Biochemist: The target is prophage pi2 protein 38: MKLSEFAAVMNELGIPCRYRQFRKGEKPKPPYAVYYQDGEDNLNADNEAYHTIKSVTVELITDKKNEALEDTLKSLFNQNKLFFEFSDEMYIESEGLYQVIYDVSLI

The starting nanobody, numbered sequentially along its chain, is: EVQLVESGGGLVQPGGSLTLSCAASGFTSSDIRMAWYRQAPGKKRELVAYIDSGGNTIYMKSVKGRFTISRDNAKNSVYLQMNSLRAEDTAVYYCAANDSYSAEVYWGQGTLVTVSS

Backbone model:
């Protein structure tokens, strides 16, 4: 799956989504998500049967714990045949925000 | 209740071969996708091989041509044939499975593979 196709999956979540980061001072109100590639096989798309596997980190940002939204996101990954793993959850005290992090394998 | 049980890990010499097995139970869907992941000490868990319900496969670059993923749908089992093993293949290997109808990815307990002379 290309990053452009994964962007379409993230857009189905129905909240603001941005690759890597929003500009300072332009962050939307929670909930919102950011995602970024943090790994890839070096085999690019050629005429072989090989596929590149991209590792993408997804950060879901909410102003309170939102299990329903987390379940919606995980279901979108499963519907699109993507494997994922819960990585971490943090509370960002300076912002008053929850950050839930997933590692996603784009297949 | 979904359960994944891996087996077949062990100690093997470089250039050797090993077959991992994973038995899946408790799934209610016929569209189950299965994978092998591995995690070396101090490293992030990484996808090694993937197989969908139709038998389509994807491999990470470093294992392509050496490893073969296969499945037996009648037994809900997935296998990883590992040939030409190298020291860098040393890791805990995990079976993973998911379907389109849940919010979950299921993981086995892991099986240790050590490639050492």
């Amino acid at each position: 799956m290309k990053l452009s196709e994964f962007a379409a999956v993230m857009n189905e979540l129905g909240i603001p989504c941005r690759y890597r980061q929003f500009r300072k001072g332009e962050k939307p109100k929670p909930p919102y998500a950011v995602y970024y590639q943090d790994g890839e096989d070096n085999l690019n798309a050629d005429n072989e049967a090989y596929h590149t596997i991209k590792s993408v980190t997804v950060e879901l940002i909410t102003d309170k714990k939102n299990e329903a939204l987390e379940d919606t996101l995980k279901s979108l990954f499963n519907q699109n045949k993507l494997f994922f793993e819960f990585s971490d959850e943090m509370y960002i005290e300076s912002e008053g925000l929850y950050q839930v992090i997933y590692d996603v394998s784009l297949i | 209740e979904v359960q994944l049980v891996e087996s077949g890990g062990g100690l093997v010499q470089p250039g050797g071969s090993l077959t991992l097995s994973c038995a899946a139970s408790g799934f209610t869907s016929s569209d189950i996708r299965m994978a092998w992941y591995r995690q070396a000490p101090g490293k992030k868990r990484e996808l090694v091989a993937y197989i969908d319900s139709g038998g389509n496969t994807i491999y990470m670059k470093s294992v392509k041509g050496r490893f073969t993923i296969s499945r037996d749908n009648a037994k809900n089992s997935v296998y990883l044939q590992m040939n030409s093993l190298r020291a860098e293949d040393t890791a805990v290997y995990y079976c993973a499975a998911n379907d389109s109808y849940s919010a979950e990815v299921y993981w086995g307990q892991g099986t240790l593979v050590t490639v050492s002379s």

Structural biologist: All the structures and binding effects here are predicted rather than measured.

Biochemist: What happens when the binder takes Ser100 to Gly and Ala103 to Phe, both in CDR3?

Structural biologist: Predicted affinity decreases. Ser100 grazes target Asn78 and Gln79, and Ala103 rests against target Asp71, but the variant has no reliable pose. Added flexibility or bulk could be responsible.

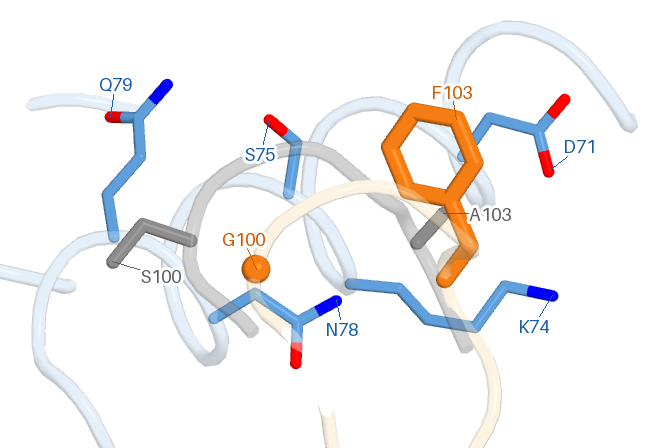
Ser100 to Gly and Ala103 to Phe near target Asp71 and Asn78, with old side chains gray, new ones orange and target residues blue. Here and below, any dashes link polar atoms that lie close in one sampled model; the text goes by what most predictions agree on, which may be fewer bonds.

Biochemist: What about Tyr50 to Phe and Ile58 to Phe in CDR2?

Structural biologist: The pair is predicted to be very damaging. Tyr50 lies against target Phe83 and Ile107, and Ile58 against target Ile53 and Ile107. No convincing pose remains despite the hydrophobic replacements, suggesting that shape or the lost hydroxyl matters.

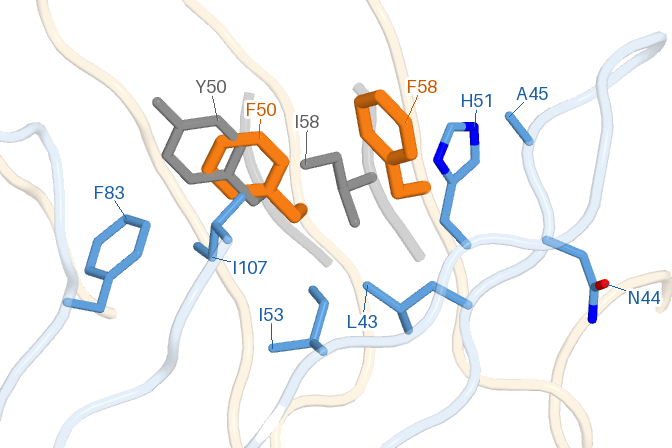
Tyr50 to Phe and Ile58 to Phe beside target Ile53, Phe83 and Ile107.

Biochemist: And Ala103 to Gly alone?

Structural biologist: It is predicted to be harmful. The methyl group that meets target Asp71 disappears, and the binder's placement becomes uncertain. Glycine may also loosen the loop.

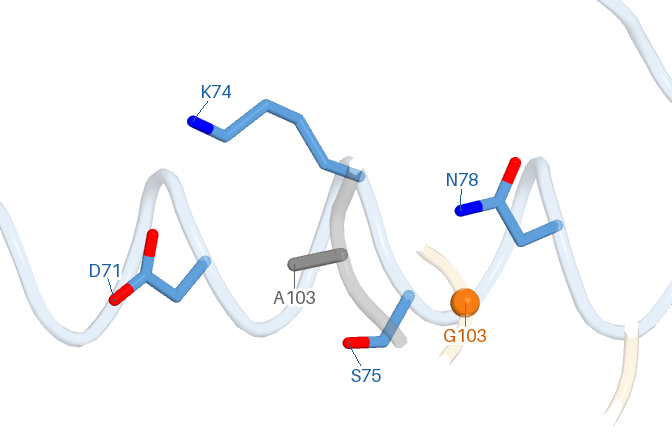
Ala103 to Gly, laid onto the earlier pose, near target Asp71 and Lys74.

Biochemist: How does Ile58 to His fare?

Structural biologist: Predicted affinity decreases sharply, so the starting design stays the current lead. The variant cannot be placed confidently. A polar ring is probably a poor substitute for a branched hydrocarbon against target Ile53 and Ile107.

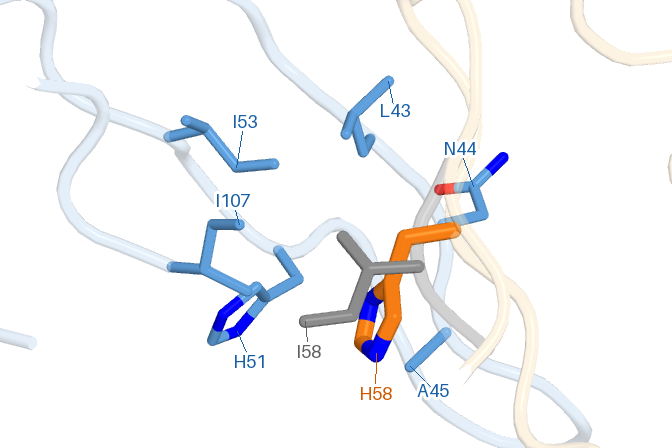
Ile58 to His near target His51, Ile53 and Ile107.

Biochemist: What do Asn98 to Ser and Val105 to Ser do in CDR3?

Structural biologist: They are predicted to be advantageous, and both enter the current lead. Ser98 keeps a hydrogen bond to target Asn78 while giving up contacts with target Leu82 and Phe83. Binder Ser105 still sits against target Phe83 and Phe84, and adds a hydrogen bond to the Phe84 backbone. Elsewhere, binder Arg33 bonds to target Asn78 itself instead of its backbone. Small polar residues may suit this stretch of strand, though neither swap is isolated.

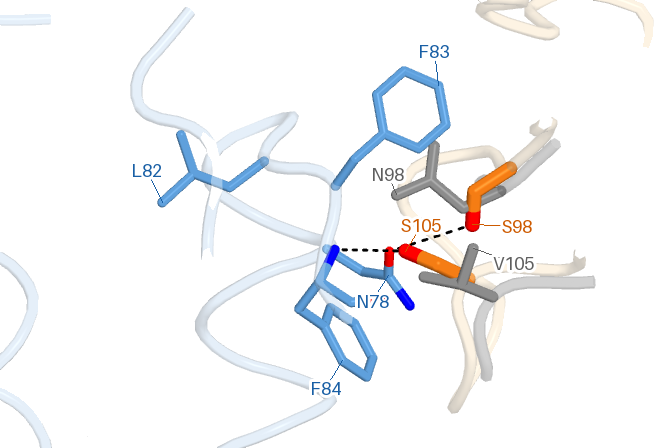
Asn98 to Ser and Val105 to Ser beside target Asn78, Phe83 and Phe84.

Biochemist: And Asn56 to Asp in CDR2 with Glu104 to Asp in CDR3?

Structural biologist: Predicted affinity increases, and both swaps carry forward. Position 56 has no steady target contact either way. The shorter Asp104 retains the salt bridge to target Lys74 and the backbone hydrogen bond to target Asn78, but loses the packing against Lys74. These contacts do not explain the gain.

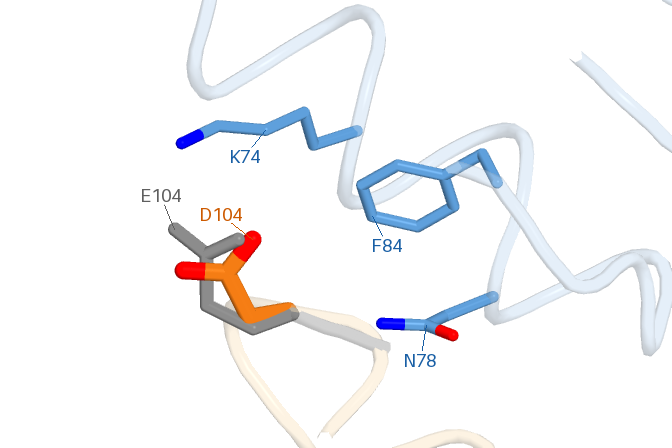
Glu104 to Asp near target Lys74, Asn78 and Phe84.

Biochemist: What follows from Tyr50 to His?

Structural biologist: The swap is predicted to be damaging. Histidine still meets target Phe83 and Ile107, but its smaller, more polar ring may cover them less well. Hydrogen bonds also disappear elsewhere, including that from binder Ser98 to target Asn78.

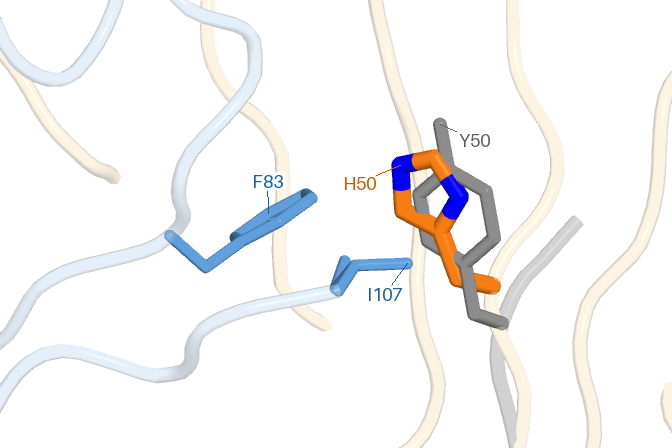
Tyr50 to His beside target Phe83 and Ile107.

Biochemist: How about Ser98 to Asp with Ser100 to Glu?

Structural biologist: Predicted affinity decreases greatly. Ser98 hydrogen-bonds to target Asn78, with Ser100 at the interface's fringe, and the acidic version finds no dependable pose. Crowding negative charges into this loop may be costly.

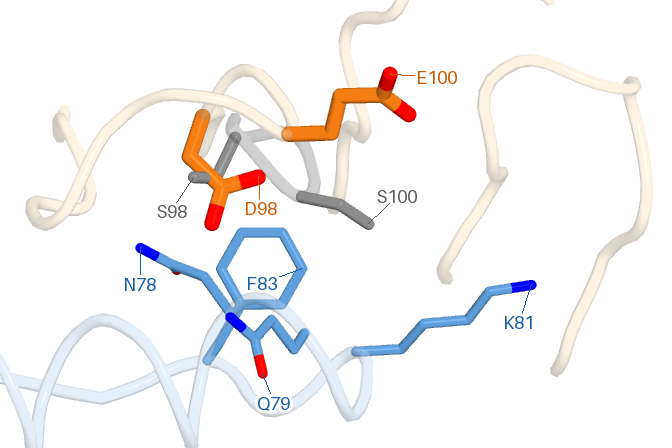
Ser98 to Asp and Ser100 to Glu near target Asn78, Gln79 and Lys81.

Biochemist: And Arg33 to Lys in CDR1 with Ile58 to Gln?

Structural biologist: That design is predicted to be very harmful. Arg33 bonds to target Asn78 and lies along Lys81 and Phe83, while binder Ile58 meets target His51 and Ile53. The new pose is unreliable. Polarity at 58 may hurt, as with histidine, but lysine could contribute too.

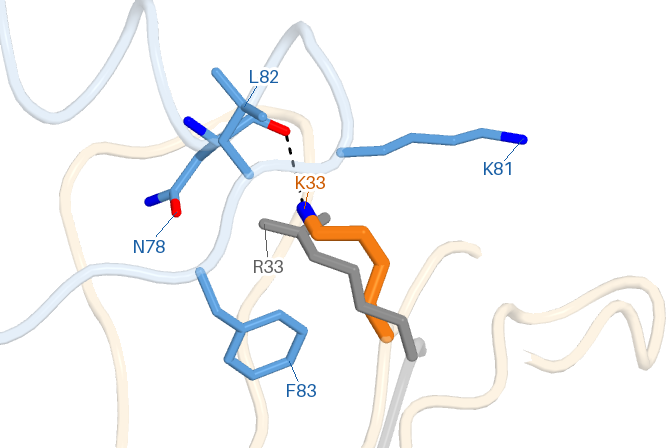
Arg33 to Lys near target Asn78, Lys81 and Phe83.

Biochemist: What does Arg33 to Trp do?

Structural biologist: It is predicted to be tolerated, with affinity about level, and is not kept. Tryptophan covers target Asn78, Lys81 and Phe83 without arginine's hydrogen bond. A new salt bridge from binder Asp31 to target Lys81 may offset that loss.

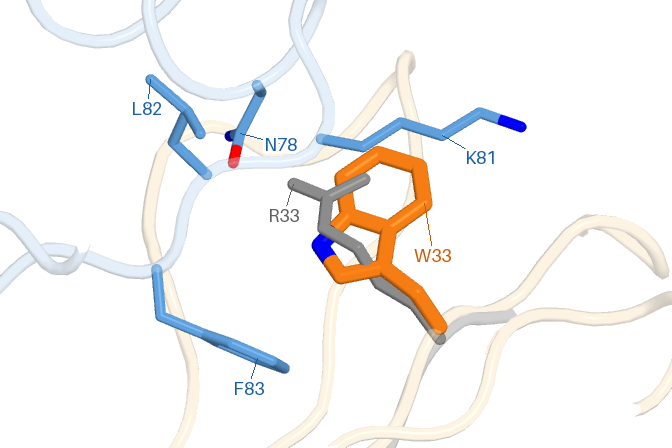
Arg33 to Trp beside target Asn78, Lys81 and Phe83.

Biochemist: What about Met34 to Thr in CDR1 and Ser102 to Lys in CDR3?

Structural biologist: A large decrease in affinity is predicted. Met34 only brushes target Phe83, and Ser102 bonds through its backbone to target Asn78. With no trustworthy pose afterward the cause is unclear, though either swap might reshape its loop.

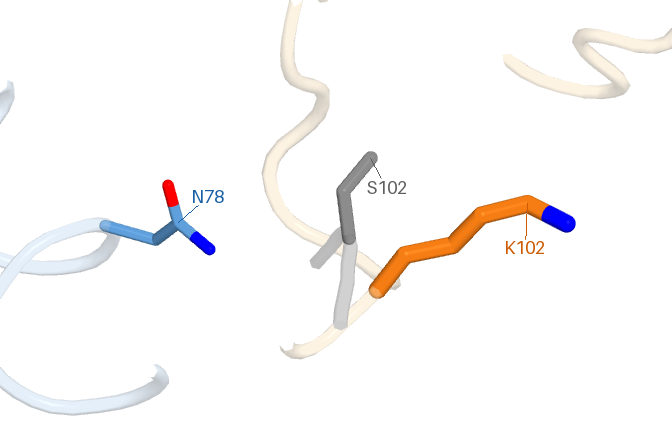
Ser102 to Lys near target Asn78.

Biochemist: And Ala96 to Tyr with Ala97 to Phe, at the base of CDR3?

Structural biologist: Together they are predicted to be severely damaging. Ala96 nestles against target Phe83, which Ala97 scarcely reaches. The variant has no clear placement, plausibly because there is no room for two large rings.

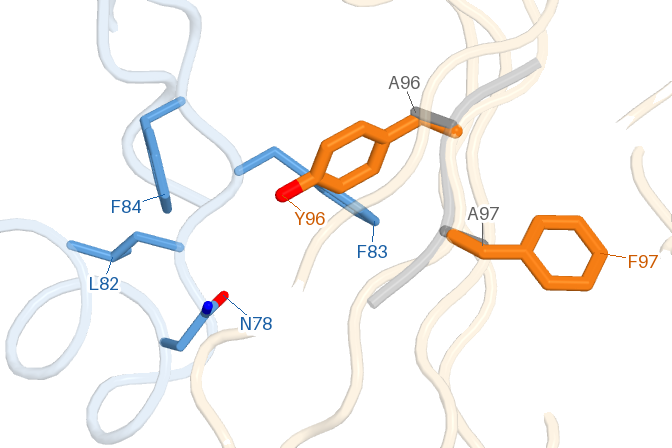
Ala96 to Tyr and Ala97 to Phe, laid onto the earlier pose, near target Phe83 and Phe84.

Biochemist: How does Tyr59 to Trp in CDR2 fare with Ser102 to Asn?

Structural biologist: Predicted affinity decreases steeply. Tyr59 makes only glancing contact with target Ile53, Ser102 supplies its backbone bond to target Asn78, and no credible pose survives. Position 102 may need a small residue, but it is never changed alone.

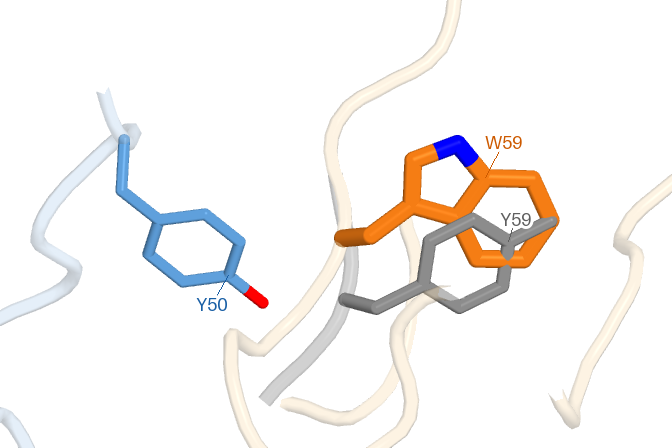
Binder Tyr59 to Trp near the target's Tyr50.

Biochemist: What comes of Arg33 to Asn with Ala103 to Phe?

Structural biologist: The combination is predicted to be highly damaging, and its pose is uncertain. Asparagine may be too short to cover target Lys81 and Phe83 as arginine does. Phenylalanine adds bulk where Ala103 just skims target Lys74, Asn78 and Phe84.

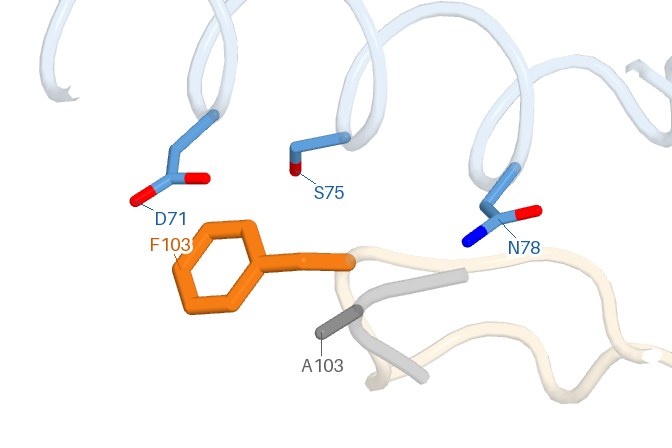
Ala103 to Phe near target Asp71, Ser75 and Asn78.

Biochemist: And Asp31 to Glu in CDR1 with Ser98 to Asp?

Structural biologist: Predicted affinity decreases markedly, with no secure pose. Asp31 hardly reaches target Lys81, whereas Ser98 bonds to target Asn78. Both designs containing Asp98 fare badly, hinting that a charge there is unwelcome.

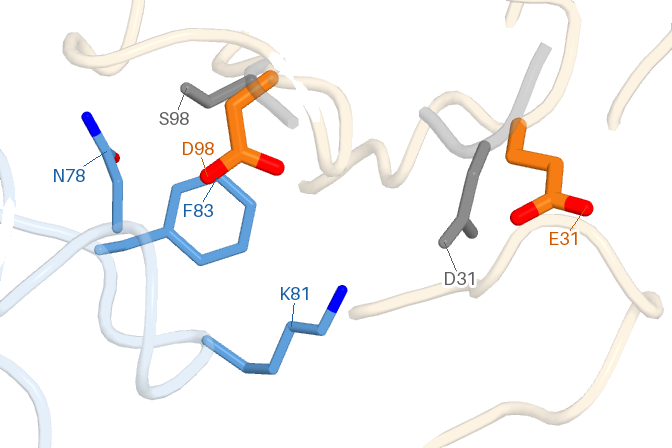
Asp31 to Glu and Ser98 to Asp near target Asn78, Lys81 and Phe83.

Biochemist: What about Ala97 to Leu and Ser105 to Gly?

Structural biologist: These swaps are predicted to be harmful. Leu97, like alanine, has little contact with target Phe83, while Gly105 loses serine's packing on target Phe84 and the bond to its backbone. The pose shifts, and binder Lys44 loses its salt bridge to target Asp103. Serine may help hold the loop in place.

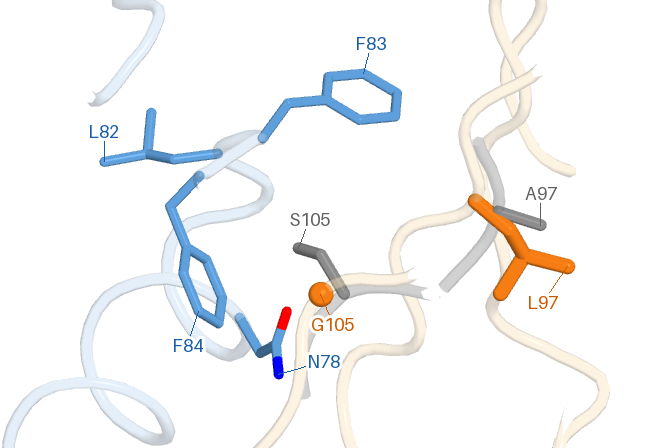
Ala97 to Leu and Ser105 to Gly beside target Phe83 and Phe84.

Biochemist: How do Arg33 to Leu and Ser105 to Met compare with the current lead?

Structural biologist: They are predicted to be very damaging, leaving no reliable pose. The old residues hydrogen-bond to target Asn78 and the Phe84 backbone, respectively, and nonpolar replacements probably forfeit those bonds.

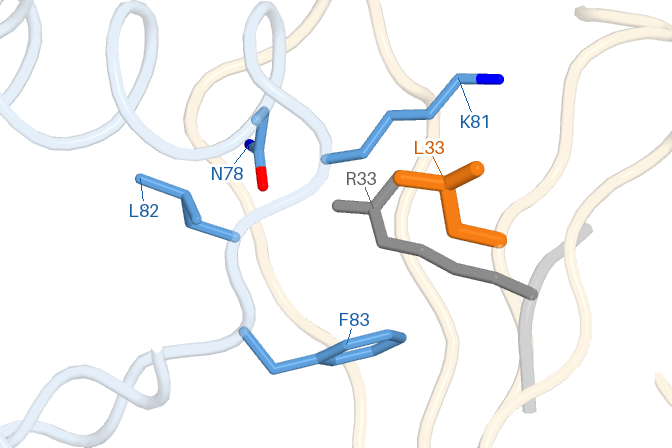
Arg33 to Leu near target Asn78, Lys81 and Phe83.

Biochemist: And Arg33 to Tyr with Ser98 to Asn?

Structural biologist: Predicted affinity decreases sharply. Arg33 and Ser98 both hydrogen-bond to target Asn78, and the variant cannot be positioned with confidence. This pair alone cannot show which swap is responsible.

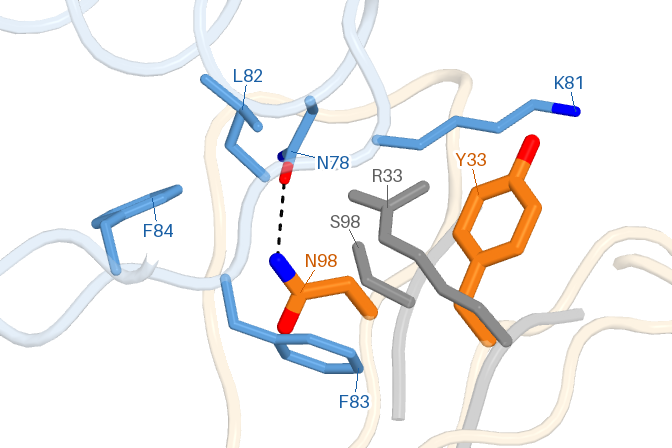
Arg33 to Tyr and Ser98 to Asn near target Asn78, Lys81 and Phe83.

Biochemist: What about Arg33 to Tyr by itself?

Structural biologist: It is predicted to be helpful and joins the current lead. Tyr33 lies against target Lys81 and Phe83 and hydrogen-bonds to both the side chain and backbone of target Asn78. Target Lys81 also gains a salt bridge from binder Asp31 and a bond to its backbone from binder Tyr50. Tyrosine seems to combine tryptophan's aromatic packing with arginine's hydrogen bonding. The previous loss therefore points to Asn98, which the starting design accommodates but which may crowd Tyr33.

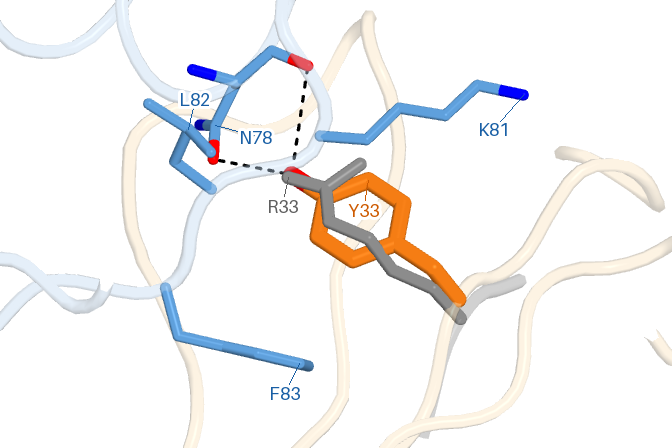
Arg33 to Tyr beside target Asn78, Lys81 and Phe83.

Biochemist: Which design is best overall?

Structural biologist: That one, carrying Arg33 to Tyr, Asn56 to Asp, Asn98 to Ser, Glu104 to Asp and Val105 to Ser. It is predicted to bind far better than the start, with moderate confidence in its interface.

Its sequence is: EVQLVESGGGLVQPGGSLTLSCAASGFTSSDIYMAWYRQAPGKKRELVAYIDSGGDTIYMKSVKGRFTISRDNAKNSVYLQMNSLRAEDTAVYYCAASDSYSADSYWGQGTLVTVSS

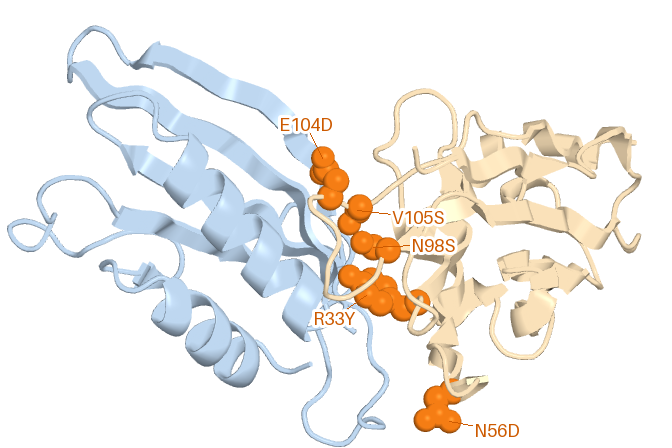
The final complex, with the target pale blue, the binder pale orange and the changed side chains as orange spheres.

Biochemist: So what does this target want from a binder?

Structural biologist: The predictions favor close packing around target Phe83 and hydrogen bonds to target Asn78. Binder Tyr33 does both. Binder Tyr37, Tyr50 and the small Ala35 and Ala96 also surround the phenylalanine, while Ser98 and the backbones of Ser102 and Asp104 engage the asparagine. Serine suits binder position 105, bonding to the target Phe84 backbone.

Around that core, they favor hydrophobic Leu47 and Ile58 on the binder against target Ile53, along with complementary charges: binder Lys44 with target Asp38 and Asp103, binder Arg45 with target Glu85, and binder Asp31 with target Lys81. The framework positions are never varied, so their roles rest on modelled contacts alone.

In the binder, the predictions disfavor histidine at 50 or 58, glycine at 103, and Asn98 alongside Tyr33. With less certainty, since the evidence comes from paired swaps, they also argue against an acid at 98, bulk at 96, 97, 102 or 103, and giving up serine at 105.